# Side-chain replacements in a minibinder against a tetratricopeptide repeat protein

The target is a tetratricopeptide repeat protein from Bacteroidota, or possibly one domain of it: MKKLISISLIALILINSEISKAQTLQDAFTKSYTLEYAGKYSEAISILKGFYDEKSYEQNLRLGYLSYEAQQYTESENYYSKAMTIMPYSIEAKLGYVLPLNAKGNMNKMVEVYNDILKIDPQNSKVNYRMGYISYTNKDYKSAYNYFEKVVNLYPFDYDGLIMFAWCNLQLSKTAEAKVLFNKVLLLSPSDASALEGLSKIK

The starting minibinder has 76 residues: FRRERPSLPRLNYLERRAIFEEFKAKIKDMTEEEKLEEMQKLKRELEPYGDDFLFPPGPPDDDDEDSRLIYLFFIV

The predicted pose of the binder on its target:
Amino acid sequence: MKKLISISLIALILINSEISKAQTLQDAFTKSYTLEYAGKYSEAISILKGFYDEKSYEQNLRLGYLSYEAQQYTESENYYSKAMTIMPYSIEAKLGYVLPLNAKGNMNKMVEVYNDILKIDPQNSKVNYRMGYISYTNKDYKSAYNYFEKVVNLYPFDYDGLIMFAWCNLQLSKTAEAKVLFNKVLLLSPSDASALEGLSKIK
Amino acid sequence: FRRERPSLPRLNYLERRAIFEEFKAKIKDMTEEEKLEEMQKLKRELEPYGDDFLFPPGPPDDDDEDSRLIYLFFIV
């Protein structure tokens, strides 16, 4: 009886210790969301750093985001870089990594990361839209056309894809196609100022 | 990725246009450093809407440097 009680008590303590560790990390994440929601990003970071495991994808991803929100862009970049090293095919971590790069104005590196995403997921509408937009602002209308075409092929009645693809076609002197696309925008957005401006240039 | 903050409905193109024009007017006479700070603040305020196509709507105005700055900052 004494030996059996001691073995059972030791096993119960070990089980409870393991449950406490798991709930303790879950508690830290829960608190970090509450603090983030209140705009207390540095406090959220502090809670999570008390449980930090540098080999945890999830902790690095979360700290990368919180550091970005706290305007700690170098720290954000480092945490996201660790997340990408742990999960090299994560589009999630790469999209996070772009945030501090954009805040620092590193456009060239952002484009590199977006191209890495498109190697993994060539039809990614978020990234194709962003690459199309960047190409358009650089007046590379041929590249912009190809990016926005992929977006419109998947979302053929979405305002943002349609309006940008319409303007690409117009800039490439594809006026018949541009007219069709601007008129589709007008079905979504009657009297749309951008679509009406585009159509006025075709006449 | 997205945190546990509640998602808000996607802003429509009229709402995005109104926010964009108001913001452009707000930063008109600011220094470059002040413009960057205000863009970072606005991006944080818009995050609960969570949509990749959020802001701004349509192509940038080629002749407006502030419009280009805003568009390039927010396409992330």

The site is mostly helical. Target aromatics such as Tyr129, Tyr133 and Trp167 share it with nonpolar Ile163 and Met164, polar Gln71 and Asn102, and charged Lys139 and Asp160. All structures and binding changes here come from computer prediction, not laboratory measurement.

Each design is built on and compared with the template, the best sequence so far. The first template is the starting minibinder, which cannot be placed reliably on the target, so its contacts are unknown.

## 1. Arg5Phe

Arg5Phe trades a positive charge in the binder's opening loop for an aromatic ring. It is predicted to diminish binding. The binder's placement remains uncertain, so no contact explains the result.

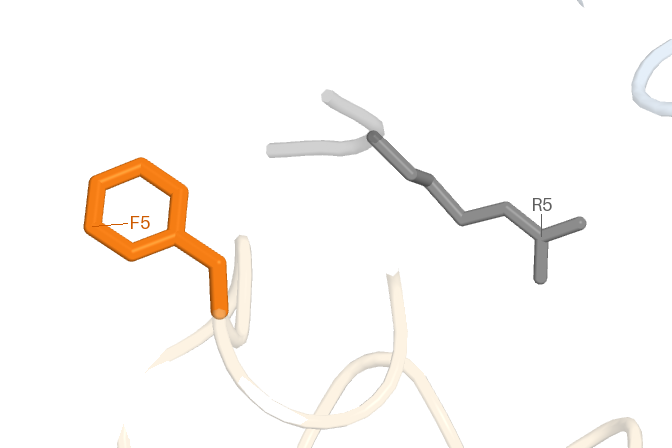
Arg5Phe, with the old side chain gray and the new one orange; target residues, blue in other close-ups, are too distant to appear. Throughout, dashed lines are the polar contacts of just the one model drawn; some don't hold up in repeat predictions, and the text doesn't count them.

## 2. Arg68Tyr

Arg68Tyr makes a similar exchange in the binder's third helix. This design is a poorer predicted binder and also lacks a dependable pose. Arginine's charge or flexibility may be useful here.

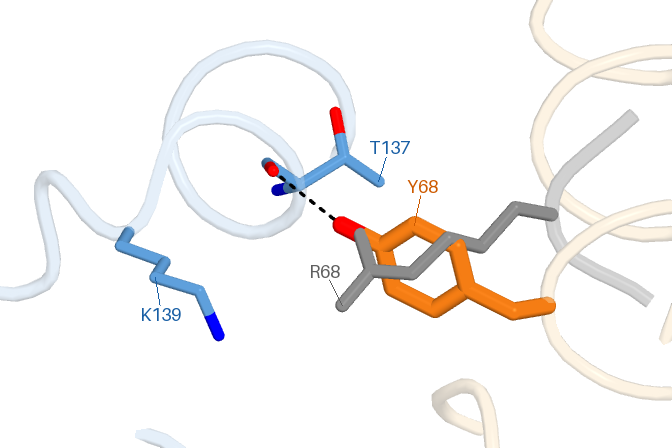
Arg68Tyr beside target Thr137 and Lys139.

## 3. Arg10Tyr + Arg16Tyr + Asp52Trp + Tyr71Phe

Three charged binder residues become aromatic, Arg10 and Asp52 in loops and Arg16 in the first helix, while Tyr71 in the third helix loses its hydroxyl. The set is predicted to impair binding. Extra rings do not produce a defined interface, and no single replacement can be blamed.

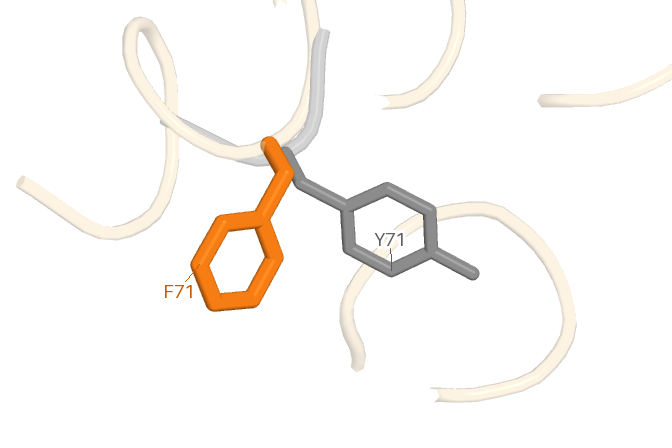
Tyr71Phe, with no target residue near enough to draw.

## 4. Phe1Leu + Pro60Asp

Leucine replaces the binder's first residue, and aspartate replaces a rigid proline in the long loop between its second and third helices. The pair is predicted to be tolerated, without benefit. The pose stays unresolved, and the starting sequence remains the template.

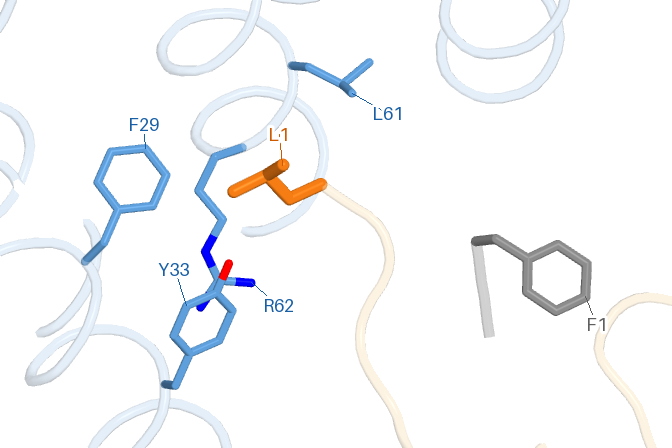
Phe1Leu with target Phe29, Tyr33, Leu61 and Arg62.

## 5. Arg16Asn + Pro59Ser + Leu72Thr + Val76Glu

The binder's first helix loses a charge, while Pro59 in the long loop, Leu72 in the third helix and terminal Val76 become polar or acidic. The result is expected to be a weaker binder. Lost hydrophobic surface could contribute, but there is no trustworthy pose to support that inference.

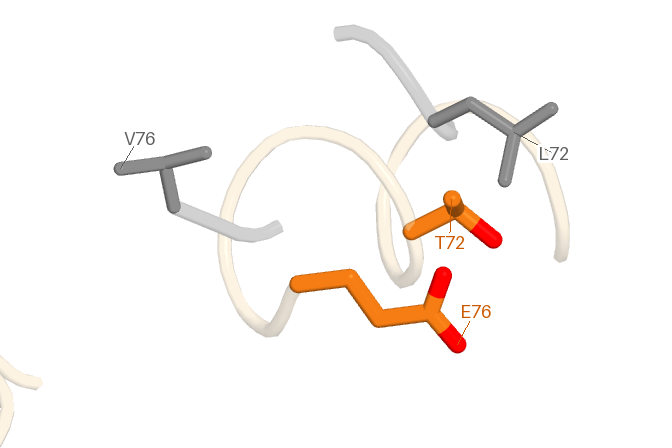
Val76Glu + Leu72Thr, with no target residue within drawing range.

## 6. Phe53Ala

Phe53Ala trims a bulky side chain in the binder's long loop to a methyl group. It is predicted to boost binding, and this design becomes the template.

The binder now has a defined position on the target, although Ala53 makes no consistent contact. The effect is therefore probably indirect: removing the ring may let the loop adopt a shape that fits the site.

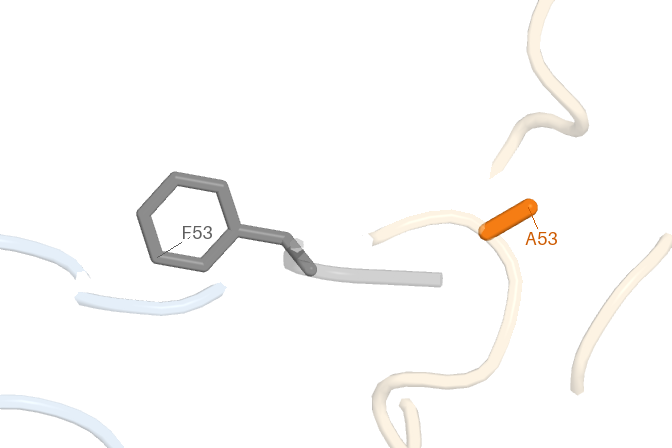
Phe53Ala, with no target residue close enough to show.

## 7. Arg2Trp + Phe55Leu

Of these two binder loop residues, Arg2 has no regular partner and Phe55 rests against target Tyr129. Replacing both is predicted to leave binding about the same, so neither replacement is kept.

Trp2 finds no lasting contact, and Leu55 lies against target Asp160. The ring at position 55 thus seems dispensable in this setting.

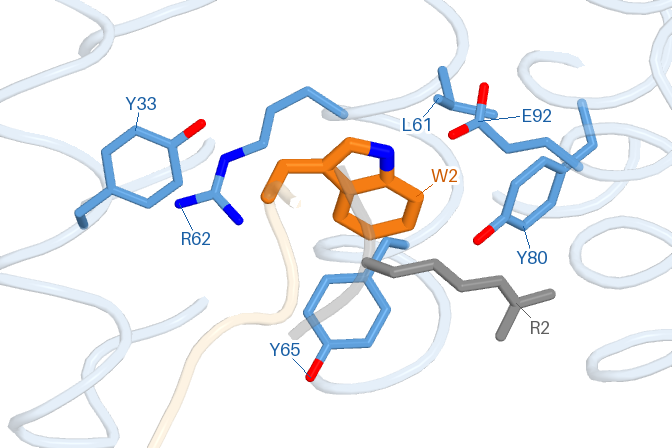
Arg2Trp with target residues including Tyr33, Arg62, Tyr65 and Glu92.

## 8. Gln40Arg

Gln40, in the binder's second helix, packs against target Tyr73 and hydrogen-bonds to the backbone of target Ala103. Arginine is predicted to be tolerated but no better, and the template stands.

Arg40 keeps the packing without the hydrogen bond, and binder Arg68 loses its bond to the backbone of target Thr137. Both glutamine and arginine can lay methylene groups against a ring, which may explain their similar showing.

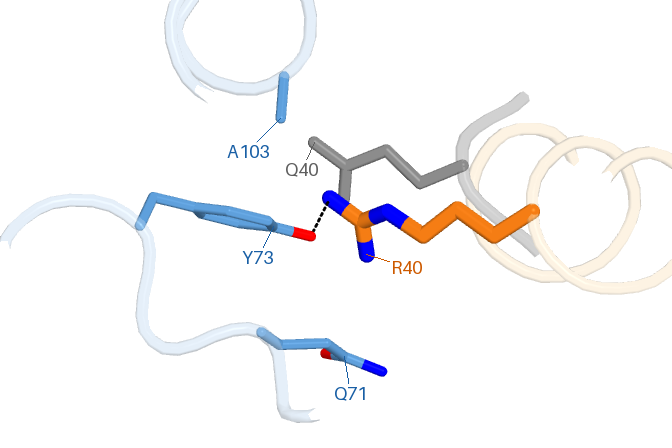
Gln40Arg near target Gln71, Tyr73 and Ala103.

## 9. Gln40Arg + Asp52Val

Gln40Arg now comes with valine in place of Asp52, a binder loop residue that only grazes target Lys126. The pair is predicted to improve binding greatly, and both enter the template.

The binder shifts. Arg40 holds both target Tyr73 and the Ala103 backbone, binder Lys43 hydrogen-bonds to target Asn102, and binder Asp61 bonds to and packs against target Tyr136. Since Gln40Arg alone is neutral, Asp52Val makes the difference, at least alongside Arg40. Valine has no stable target contact, so it may act through loop shape, an effect that could depend on its neighbors.

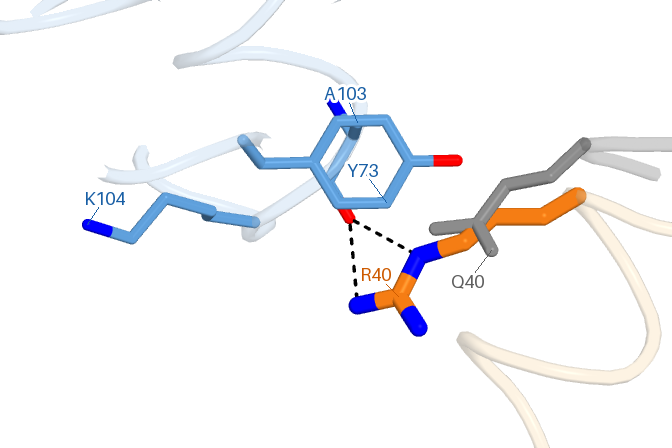
Gln40Arg with target Tyr73, Ala103 and Lys104.

## 10. Phe1Met + Arg40Gln + Glu47Arg + Tyr71Leu

Binder Phe1 and second-helix Glu47 have no steady partners, Arg40 engages target Tyr73 and Ala103, and binder Tyr71 covers target Tyr133 and Thr137. Replacing all four is predicted to be damaging, and the template is retained.

In an altered pose, Met1 brushes target Glu92, and binder Arg47 and Arg10 form salt bridges with target Glu69 and Asp160, respectively. However, Gln40 lacks the backbone bond, Leu71 reaches only target Tyr133, and binder Pro59 and Pro60 leave target Tyr136. The new charge pairs may not repay these losses.

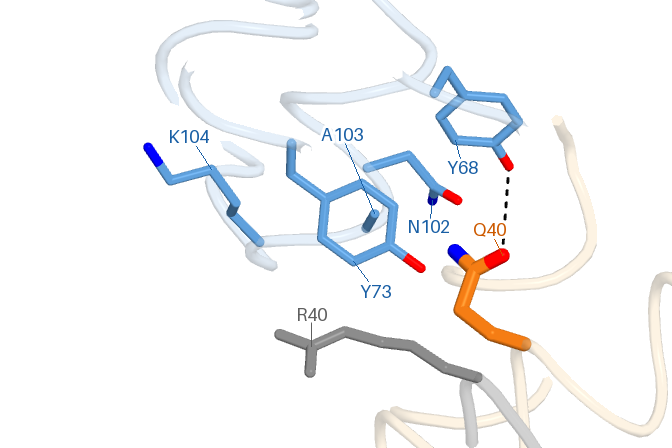
Arg40Gln among target Tyr68, Tyr73, Asn102, Ala103 and Lys104.

## 11. Arg44Tyr + Phe73Gln

Binder Arg44, in the second helix, hydrogen-bonds to target Gln71. Binder Phe73, in the third, meets target Asn102 through packing and a backbone hydrogen bond. The double replacement is a far poorer predicted binder.

The complex is no longer well defined. Tyrosine may not reproduce arginine's flexible reach, and glutamine lacks phenylalanine's broad nonpolar face, but the two effects cannot be separated.

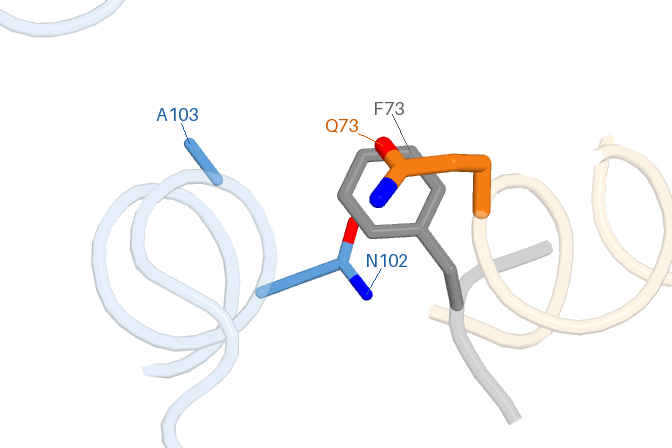
Phe73Gln next to target Asn102 and Ala103.

## 12. Gly58Pro + Pro60Phe

In the binder's long loop, Gly58 skims target Ser194, while Pro60 nestles among target Tyr133, Tyr136, Thr137 and Met164. These replacements are predicted to diminish binding sharply.

The binder moves, and Pro58 gains packing against target Tyr136, Met164 and Trp167, with backbone bonds to Trp167 and Ser194. Yet Phe60 retains only target Tyr136, and binder Arg44 and Asp61 lose their hydrogen bonds to target Gln71 and Tyr136. Relocating a proline may reshape the loop so that it fits locally at a cost elsewhere.

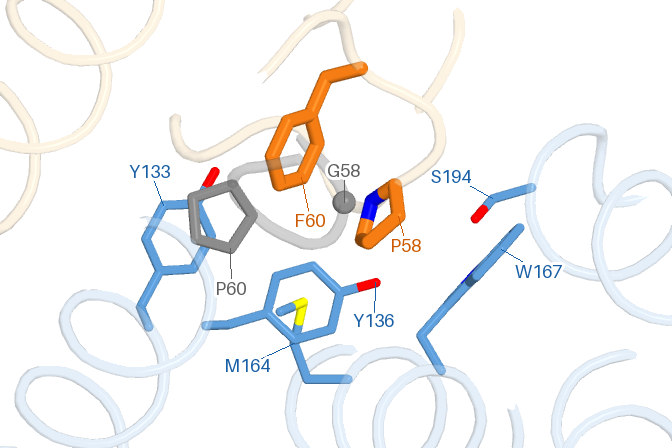
Pro60Phe + Gly58Pro with target Tyr133, Tyr136, Met164, Trp167 and Ser194.

## 13. Arg16Gln + Val52Asp + Leu54His + Pro56Ile

Binder Arg16 and Val52 make no persistent contact, while loop residues Leu54 and Pro56 lightly touch target Asp160 and Tyr133, respectively. The combination is predicted to be advantageous and becomes the template.

In a shifted pose, His54 hydrogen-bonds to target Tyr129 and packs against it and Tyr133, while Ile56 meets target Ile163 and Met164. A polar ring suits tyrosines, and a branched hydrocarbon suits a nonpolar patch. These matches may outweigh returning Asp52 near the like-charged target Asp160, although no replacement is tested alone.

Binder Arg10 also pairs with target Asp160, and binder Tyr13 and Leu14 reach target Ser194 and Ala193. Meanwhile, binder Lys43 releases target Asn102, and Pro59 and Pro60 give up contacts with target tyrosines.

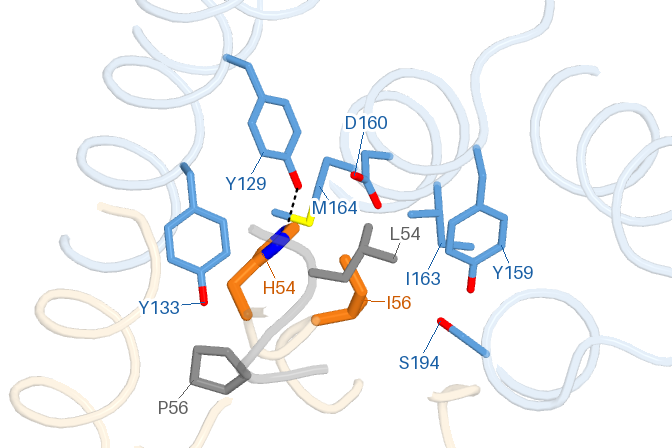
Pro56Ile + Leu54His with target residues including Tyr129, Tyr133, Ile163 and Met164.

## 14. Arg2Val + Lys43Phe + Arg44Tyr + Pro59His

In the template, binder Arg2 leans on target Tyr65, Lys43 just reaches target Tyr68, Arg44 bonds to target Gln71, and Pro59 sits against target Trp167, Glu197 and Lys201. With all four replaced, the design is expected to be a much weaker binder.

No reliable pose remains. Arg44Tyr is shared with design 11, which casts suspicion on it without isolating its effect.

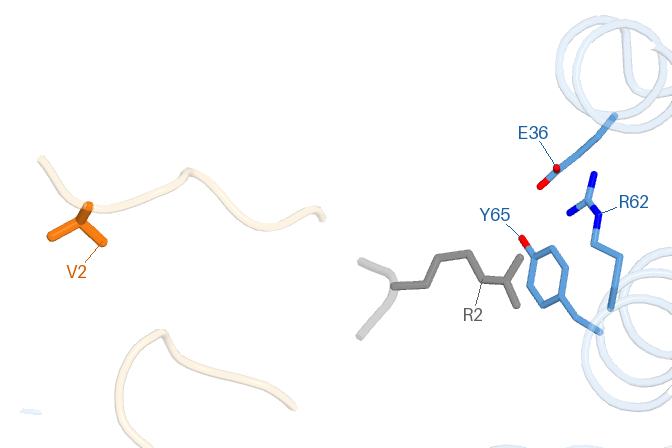
Arg2Val near target Glu36, Arg62 and Tyr65.

## 15. Asn12Thr + Arg40Gln + Ile56Pro + Tyr71Leu

Binder loop residue Asn12 has no regular contact. Arg40 engages target Tyr73 and Ala103, Ile56 covers target Ile163 and Met164, and binder Tyr71 lies on target Tyr133 and Thr137. This set is predicted to impair binding and is dropped.

Thr12 stays unengaged, and Gln40 and Leu71 keep their predecessors' partners, but Pro56 merely grazes target Tyr133. Binder Leu36 and Val76 also lose target Gly105 and Met110, respectively. Uncovering the nonpolar patch is one plausible cause, though Arg40Gln and Tyr71Leu also accompany the decline in design 10.

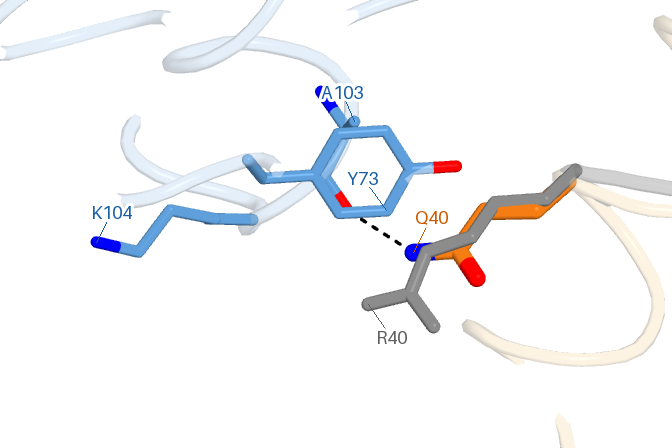
Arg40Gln beside target Tyr73, Ala103 and Lys104.

## 16. Tyr13Leu + Glu47Tyr + His54Tyr + Val76Tyr

Binder Tyr13, in the first helix, rests on target Ala193 and Ser194. Glu47 lies near the like-charged target Glu69, and His54 engages target Tyr129 and Tyr133. Binder Val76 fits against target Val98, Asn102 and Met110, its backbone bonding to target Arg130. The replacements are predicted to be severely damaging, and the template stands.

The binder can no longer be placed with confidence. Tyrosine may be too large at position 54 or 76, but no contacts are available to confirm this.

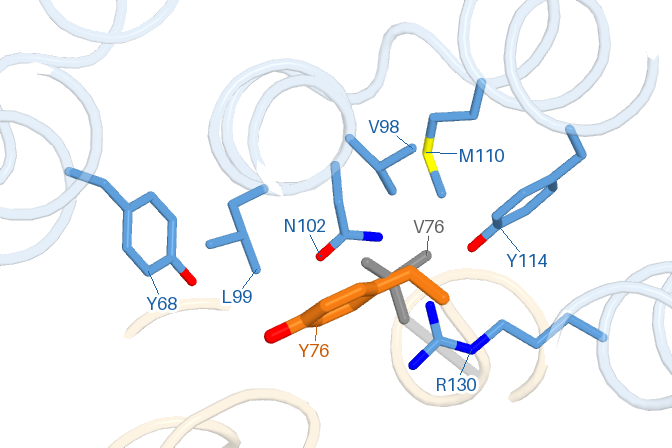
Val76Tyr with target residues including Val98, Asn102, Met110 and Arg130.

## What this target wants from a binder

The best predicted binder is design 13, which carries Arg16Gln + Gln40Arg + Phe53Ala + Leu54His + Pro56Ile: FRRERPSLPRLNYLEQRAIFEEFKAKIKDMTEEEKLEEMRKLKRELEPYGDDAHFIPGPPDDDDEDSRLIYLFFIV

It has a confidently modelled interface and is expected to be a far stronger binder than the starting sequence.

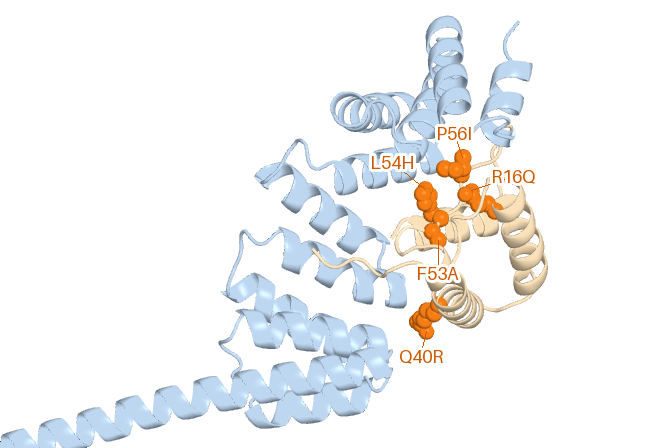
The final complex, with the target pale blue, the binder pale orange and side chains that differ from the start as orange spheres.

The predictions favor a long binder loop fitted to the target's aromatic and nonpolar surface. That means a small residue at 53, a hydrogen-bonding ring at 54, a branched hydrophobe at 56, and prolines at 57 and 59 against target Tyr133 and Trp167. Binder Asp61 and Asp63 complement target Lys139, and binder Arg10 complements target Asp160.

In the binder's second helix, they favor long hydrogen-bond donors, with Arg40 reaching the target Ala103 backbone and Arg44 reaching target Gln71. Toward the binder's end, Arg68 bonds to target Asn138, while aromatics at 71 and 73 and aliphatic residues at 72, 75 and 76 supply packing. Backbone bonds tie this stretch to target Asn102 and Arg130.

The predictions disfavor phenylalanine at binder positions 5 and 53 and tyrosine at 68. They also disfavor combinations that put tyrosine at 44, move the proline from 60 to 58, or make 76 bulky or acidic. New salt bridges or extra local packing are not enough on their own, since both also appear in poorer predicted binders.